How does a binder cover greasy side chains while also satisfying the charges nearby? Our target, a TfoX N-terminal domain-containing protein from Actinomycetes, poses this problem with largely hydrophobic strands and loops that mix aromatic and charged residues.

Target sequence: MAYDEVLADRAWERLEADGVTAKKMFGAIIFLFQGNTLACIYEEGLMVRVGPEGMDEALAKTGARPYVFRGKEQKSWVVIDEETLDDDVLDFWLRFAMEITAGLPPK

Starting nanobody: QLQLVESGGGLVQAGGSMRLSCAASGSIVSDFMGWHRQAPGKQRELVAAIGPRSTYYDDSVKGRFTISRDNTKNTVYLQMNSLKVEDTAVYYCARLVNLPDIKVYWGQGTQVTVSS

Predicted structure:
Amino acid sequence: MAYDEVLADRAWERLEADGVTAKKMFGAIIFLFQGNTLACIYEEGLMVRVGPEGMDEALAKTGARPYVFRGKEQKSWVVIDEETLDDDVLDFWLRFAMEITAGLPPK
Amino acid sequence: QLQLVESGGGLVQAGGSMRLSCAASGSIVSDFMGWHRQAPGKQRELVAAIGPRSTYYDDSVKGRFTISRDNTKNTVYLQMNSLKVEDTAVYYCARLVNLPDIKVYWGQGTQVTVSS
């Protein structure tokens, strides 16, 4: 599998009531709020939007690392190791990502 | 700049096999590539995808379709076995440009028709 379907279900359960939509693309599941991606579950784990100003705080937490796409760090995004994602940790990251993403203009 | 050209489609009997090819004009070694299909009157749907380290299949094609890549030829393949009439569609090759922004390059499509 390209992504952990159980993790995807756990994330969806936490997001669906908040007006989030989900799309499957390229073996990933992508969660959007008002047209802006807040999180993605793909082959490397849970990717979440933390914003450029949230990067230092996010990277200080256990299990977080910069999201890298085609050799370039993406300065608003971190990837969270699945091994760290108990329920409380998952709640924290999804709420963090939702608050950042809700501050963006709707698309 | 990257161009995607599909080939290999056509008419096939139900139960038969067919291989689709997608030739890219540039390197695909680090890319997420995929096959989507669109039947008449239906929305385009993901069939299979391949990343640098993983593959994905829609449940409707698991065990029947195999996606693979040849990075030396910059080509992605979709081997389709045990074809069913409901597999009839235009099949599109796709390349993911940026996952967070969901930007995709599409090929022109190739028709696959499965007759009973």
């Amino acid at each position: 599998m390209a992504y952990d379907e159980v993790l995807a279900d756990r994330a969806w359960e936490r997001l669906e009531a908040d007006g989030v939509t989900a799309k499957k693309m390229f073996g990933a599941i992508i969660f959007l709020f008002q047209g802006n991606t807040l999180a993605c579950i793909y082959e490397e784990g849970l990717m979440v939007r933390v914003g450029p100003e949230g990067m230092d705080e996010a990277l200080a937490k256990t299990g977080a690392r910069p999201y890298v796409f085609r050799g370039k760090e993406q300065k608003s995004w971190v990837v969270i190791d699945e091994e760290t994602l108990d329920d409380d940790v998952l709640d924290f990251w999804l709420r963090f990502a939702m608050e950042i993403t809700a501050g963006l203009p709707p698309k | 700049q990257l161009q995607l050209v599909e080939s290999g489609g056509g008419l096939v009997q139900a139960g038969g096999s067919m291989r689709l090819s997608c030739a890219a004009s540039g390197s695909i070694v680090s890319d997420f590539m995929g096959w989507h299909r669109q039947a008449p009157g239906k929305q385009r749907e993901l069939v299979a995808a391949i990343g640098p380290r993983s593959t994905y299949y829609d449940d409707s094609v698991k065990g029947r379709f195999t996606i693979s890549r040849d990075n030396t030829k910059n080509t992605v393949y979709l081997q389709m076995n045990s074809l069913k009439v409901e597999d009839t569609a235009v099949y599109y090759c796709a390349r993911l440009v940026n996952l967070p922004d969901i930007k995709v390059y599409w090929g022109q499509g190739t028709q696959v028709t499965v007759s009973s």

Numbering runs sequentially along each chain, not by an antibody scheme. All structures and binding effects here are computed, not measured. Each mutant is compared with the parent sequence, the best design so far.

## Mutant 1

Q: What does L96F, an aromatic swap in CDR3, do?

A: It ranks worse. Leucine lies against target F26 and makes a backbone hydrogen bond to R70. The mutant cannot be placed reliably, so contacts offer no explanation.

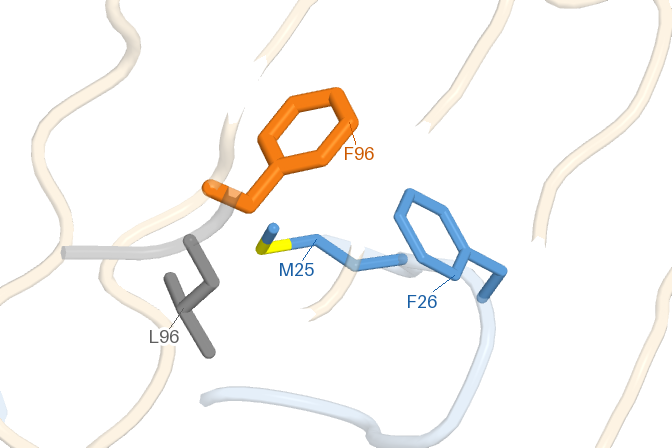
L96F near target M25 and F26, with the old side chain gray, the new orange and the target blue. These views use one predicted model apiece and draw its polar contacts as dashes; the text counts only contacts that most of the models share.

## Mutant 2

Q: How does P100R in CDR3 fare?

A: It is predicted to be harmless, and is not kept. Arginine retains proline's backbone hydrogen bond to target T37 and contacts with M47, Y67 and W77, adding a hydrogen bond to Q74. Its aliphatic stem may substitute for the ring.

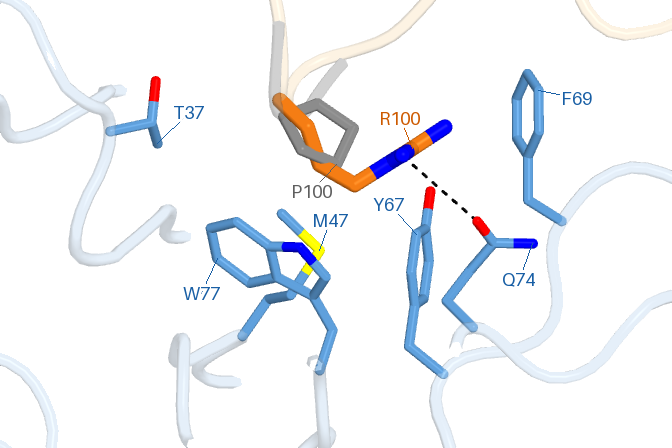
P100R among target T37, M47, Y67, Q74 and W77.

## Mutant 3

Q: What about I102M, also in CDR3?

A: Predicted affinity is far higher, making this the parent sequence. Isoleucine touches target M25 and I30; methionine also reaches L32. A longer, unbranched chain seems to fit these hydrophobic strands better.

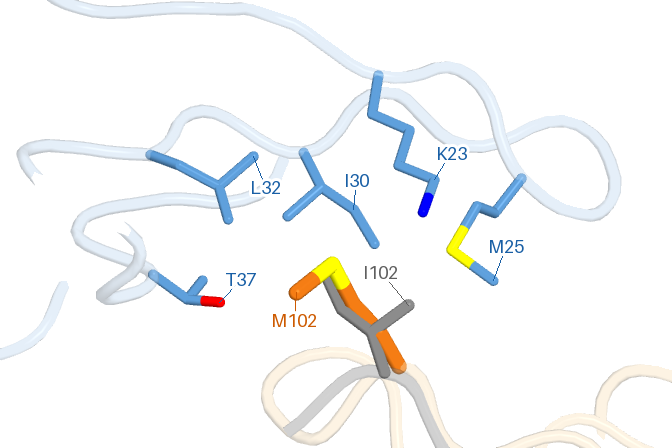
I102M beside target M25, I30 and L32.

## Mutant 4

Q: What follows when F32V removes a CDR1 ring?

A: The mutant ranks better and is carried forward. Valine keeps target F26 and Y42 but leaves E43, while binder L46 gains F26 and binder L99 gains I30 and C40. Less bulk may let its neighbours settle closer.

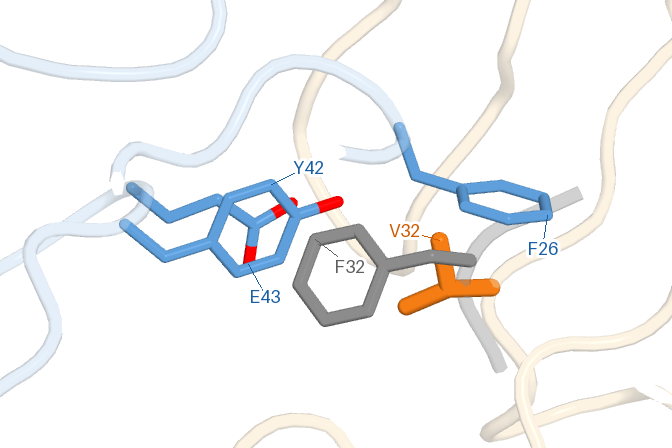
F32V with target F26, Y42 and E43.

## Mutant 5

Q: How do P100G and M102P act together in CDR3?

A: They are expected to hurt greatly. Glycine loses target Y67 and W77, and the new proline loses target K23 and L32. Both shed packing, so neither can be singled out.

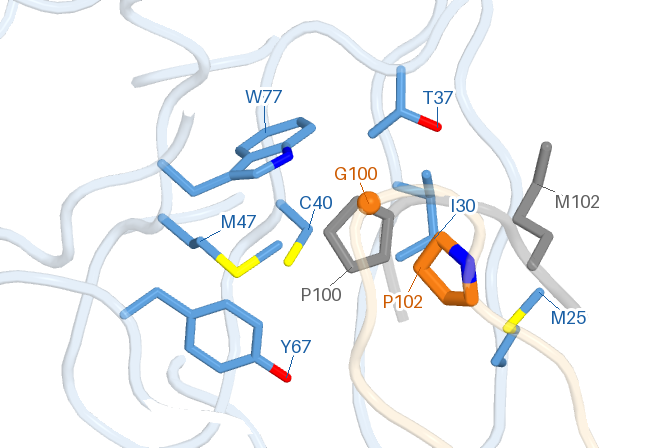
P100G and M102P near target M25, I30, Y67 and W77.

## Mutant 6

Q: Does P52S in CDR2 change the ranking?

A: Hardly, so the parent sequence stays. Proline only grazes target Y42 and E43, whereas serine hydrogen-bonds to E43, perhaps just repaying the cost of displacing water.

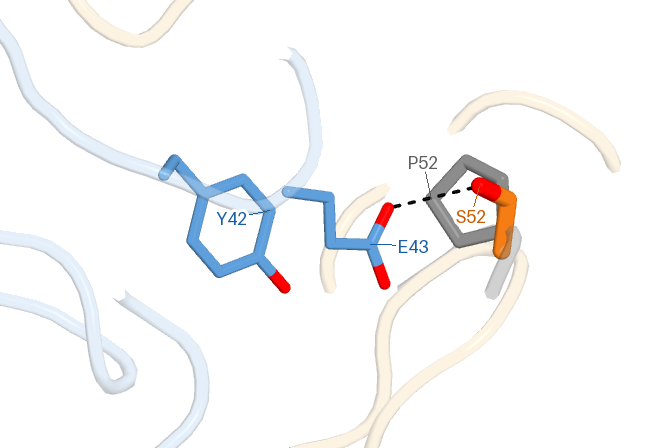
P52S beside target Y42 and E43.

## Mutant 7

Q: What of M33L in CDR1 with L96M in CDR3?

A: This is a poorer predicted binder. Position 33 still only brushes target F26, while position 96 keeps F26 and adds M25. These contacts do not explain the decline.

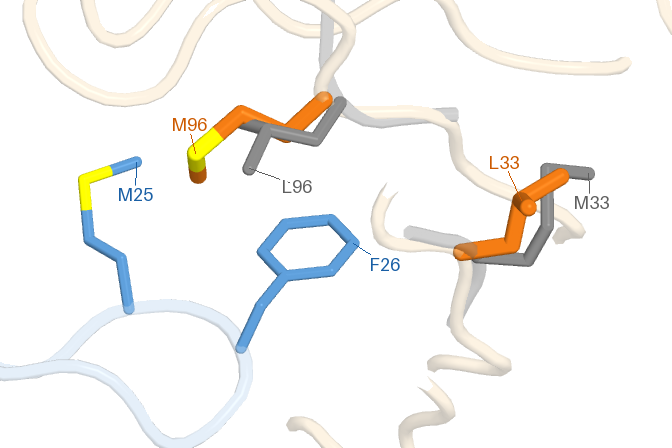
M33L and L96M near target M25 and F26.

## Mutant 8

Q: Suppose V32M and S54Y enlarge residues in CDR1 and CDR2?

A: Predicted affinity is lower. Methionine loses target Y42, and tyrosine trades serine's hydrogen bonds with target E43 for one to the F26 backbone. Either swap could contribute.

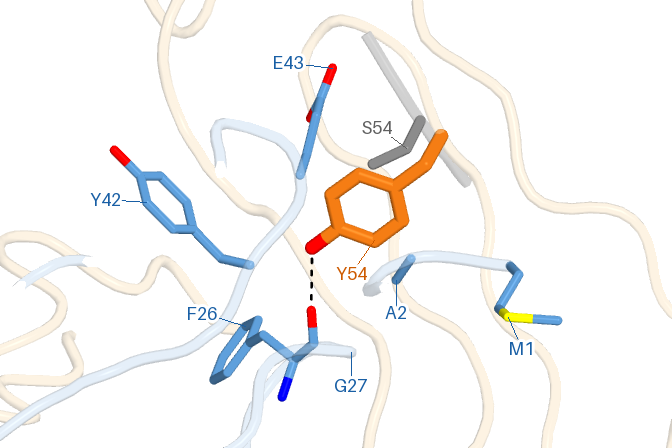
S54Y among target A2, F26, Y42 and E43.

## Mutant 9

Q: Where does R53K in CDR2 plus L99H in CDR3 rank?

A: Far worse. Leucine nestles among target A28, I30, C40, Y42 and M47, a hydrophobic patch that the more polar histidine abandons. Lysine keeps the salt bridge to target E44 but not E43. The vacated patch plausibly matters, though the swaps are not separated.

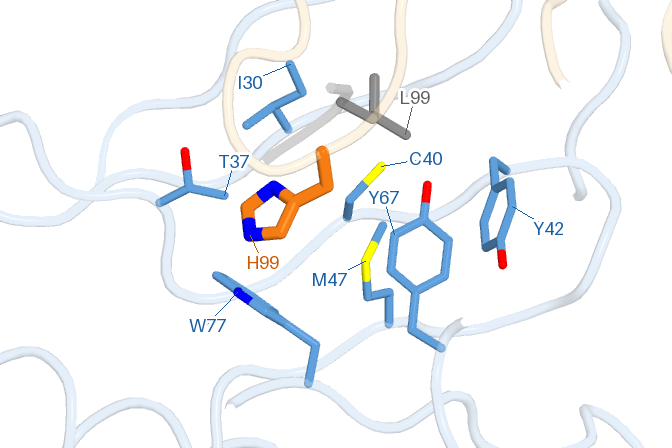
L99H with target I30, C40, Y42, M47 and Y67.

## Mutant 10

Q: What happens with A94W and P100D in CDR3?

A: The pair is predicted to be very harmful. Aspartate gains a salt bridge to target R49 but loses Y67 and W77. Tryptophan touches target F26, as alanine does, while binder V32 and H36 lose it. Crowding and lost packing may both contribute.

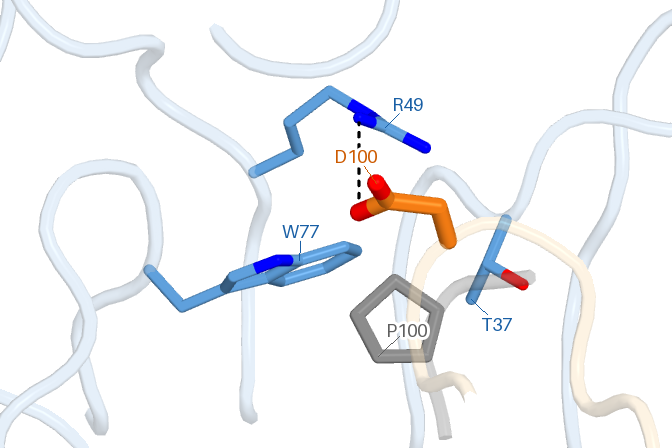
P100D near target T37, R49 and W77, with the old binder laid onto the new pose.

## Mutant 11

Q: And L99P alone in CDR3?

A: Predicted affinity is much lower. Proline keeps target C40 and Y42 but loses A28, I30 and M47. The patch apparently needs leucine's reach, and proline may also constrain the loop.

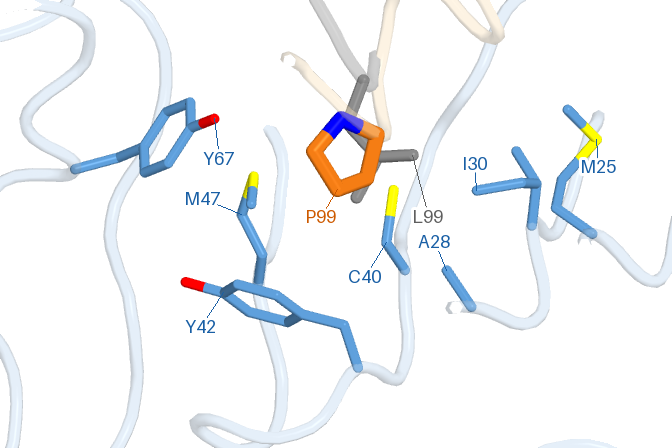
L99P among target A28, I30, C40, Y42 and M47.

## Mutant 12

Q: What does S54Y do by itself?

A: It ranks worse. This CDR2 position again exchanges its hydrogen bonds to target E43 for one to the F26 backbone, and binder R53 loses contacts with E43. Serine's compact hydroxyl seems better placed for that glutamate.

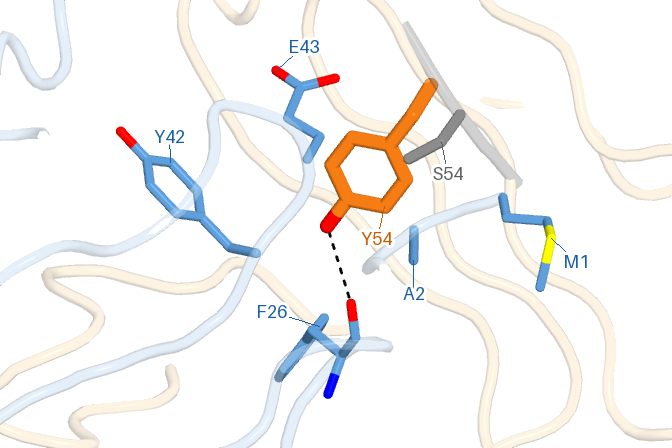
S54Y beside target A2, F26 and E43.

## Mutant 13

Q: How does N98F, from amide to aromatic in CDR3, fare?

A: It is a far poorer predicted binder. Asparagine skims target F69 and Q74. Phenylalanine instead occupies A28, I30, C40, Y42 and M47, and binder L99 loses the first three. The two side chains appear to compete for one patch.

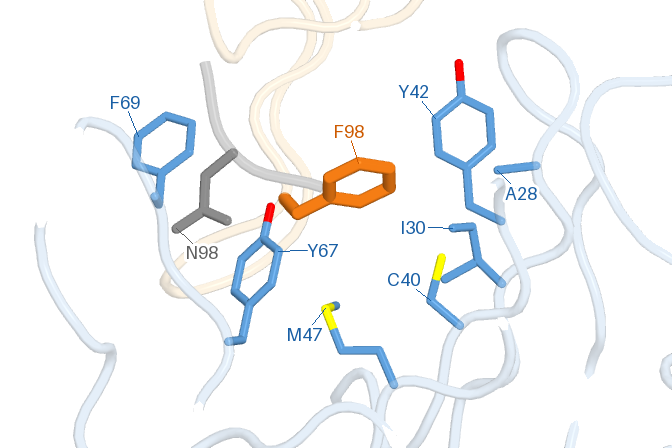
N98F among target A28, I30, C40, Y42 and M47.

## Mutant 14

Q: What if that ring carries a hydroxyl, as in N98Y?

A: This also ranks far worse than the parent sequence. No dependable structure emerges, so similar competition is only a guess.

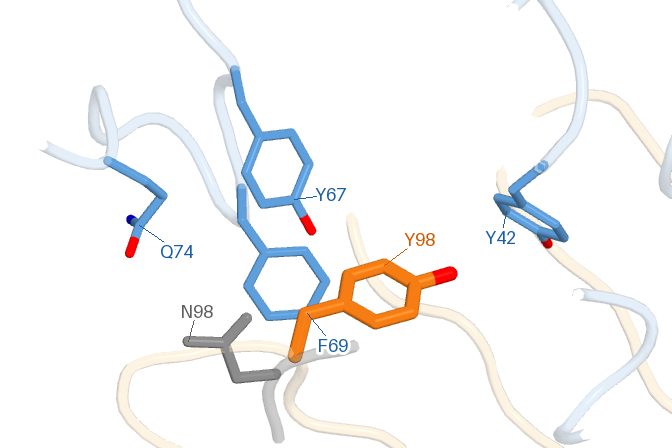
N98Y laid onto the earlier design's pose, near target Y42, Y67, F69 and Q74.

## Mutant 15

Q: What comes of adding charges through S30D in CDR1 and P52R in CDR2?

A: They are predicted to be helpful, and both join the parent sequence. Position 30 stays at the fringe, near target R70. Unlike proline, arginine makes a backbone hydrogen bond to target E43 and a salt bridge to E44, although binder R53 loses its bridges to both. The charges suit their surroundings, but neither earns separate credit.

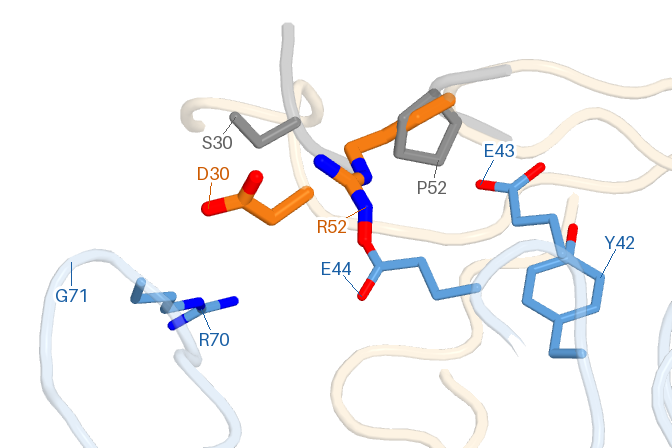
S30D and P52R with target E43, E44, R70 and G71.

## Mutant 16

Q: What if G34L gives a CDR1 glycine a side chain?

A: It is expected to hurt badly. Leucine meets target F26, which glycine scarcely reaches, but binder V32 and A94 lose that ring. Glycine probably leaves it necessary room.

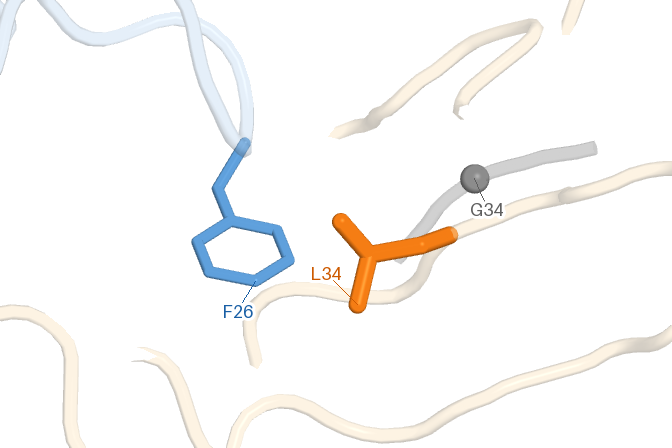
G34L beside target F26.

## Mutant 17

Q: How about S54K in CDR2 with N98V in CDR3?

A: Predicted affinity is far lower, and the binder shifts position. Despite its complementary charge, lysine loses serine's hydrogen bonds to target E43. Valine gives up asparagine's hydrogen bond to target Y67 and contact with F69, resting against Y42, M47 and Y67. Their effects cannot be disentangled.

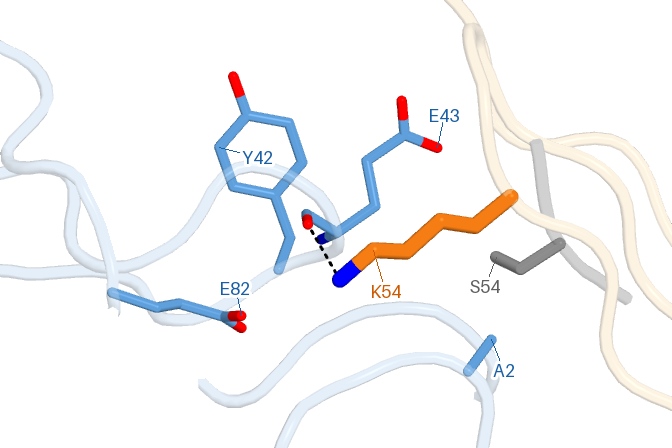
S54K near target A2, Y42 and E43.

## Mutant 18

Q: What is the effect of A49K in CDR2?

A: It ranks much worse. Lysine keeps alanine's contact with target F26 and hydrogen-bonds to Y42, but binder V32 and G51 lose their links to Y42, and binder L46 loses F26. A long, charged chain likely disrupts this nonpolar cluster.

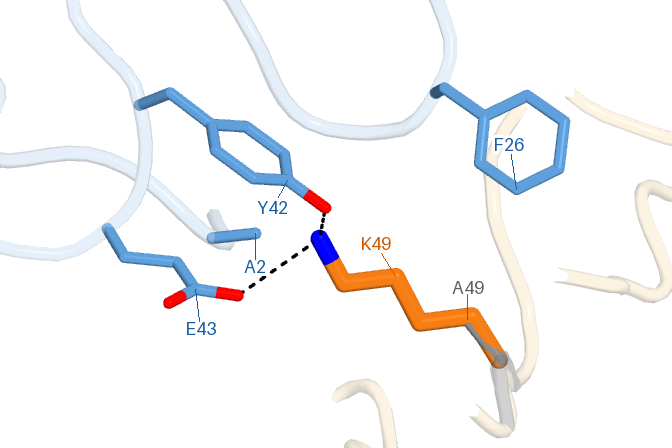
A49K near target F26 and Y42, with the old binder laid onto the new pose.

## What this target wants

The best design, mutant 15, combines I102M, F32V, S30D and P52R and ranks far better than the start.

Final sequence: QLQLVESGGGLVQAGGSMRLSCAASGSIVDDVMGWHRQAPGKQRELVAAIGRRSTYYDDSVKGRFTISRDNTKNTVYLQMNSLKVEDTAVYYCARLVNLPDMKVYWGQGTQVTVSS

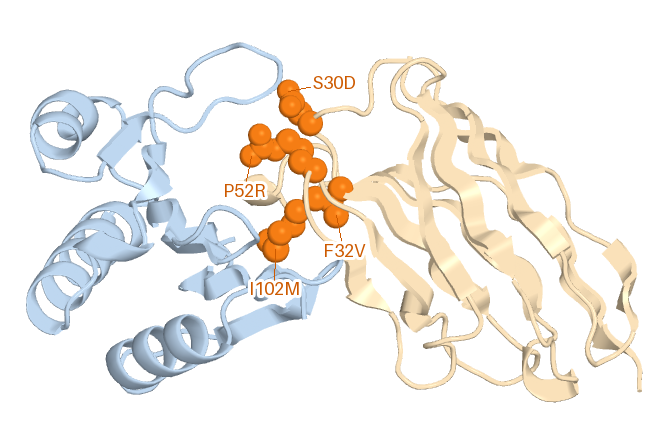
The final complex, with the target pale blue, the binder pale orange and side chains that differ from the start as orange spheres.

The predictions favor a hydrophobic CDR3 against the target's strands: leucine at 99 and methionine at 102. Position 100 accepts proline or arginine, both reaching target Y67 and W77. Around target F26, they favor a roomy cradle of binder V32, G34, A49 and A94, completed by H36, L46, L96 and V104. The target's acidic E43 and E44 suit a polar CDR2, with serine at 54 and arginines alongside.

They disfavor bulk at binder positions 34, 49 and 54, aromatics at 96 or 98, and swaps that pull L99 off its patch. An added contact is a poor predicted bargain when it dislodges well-placed neighbours.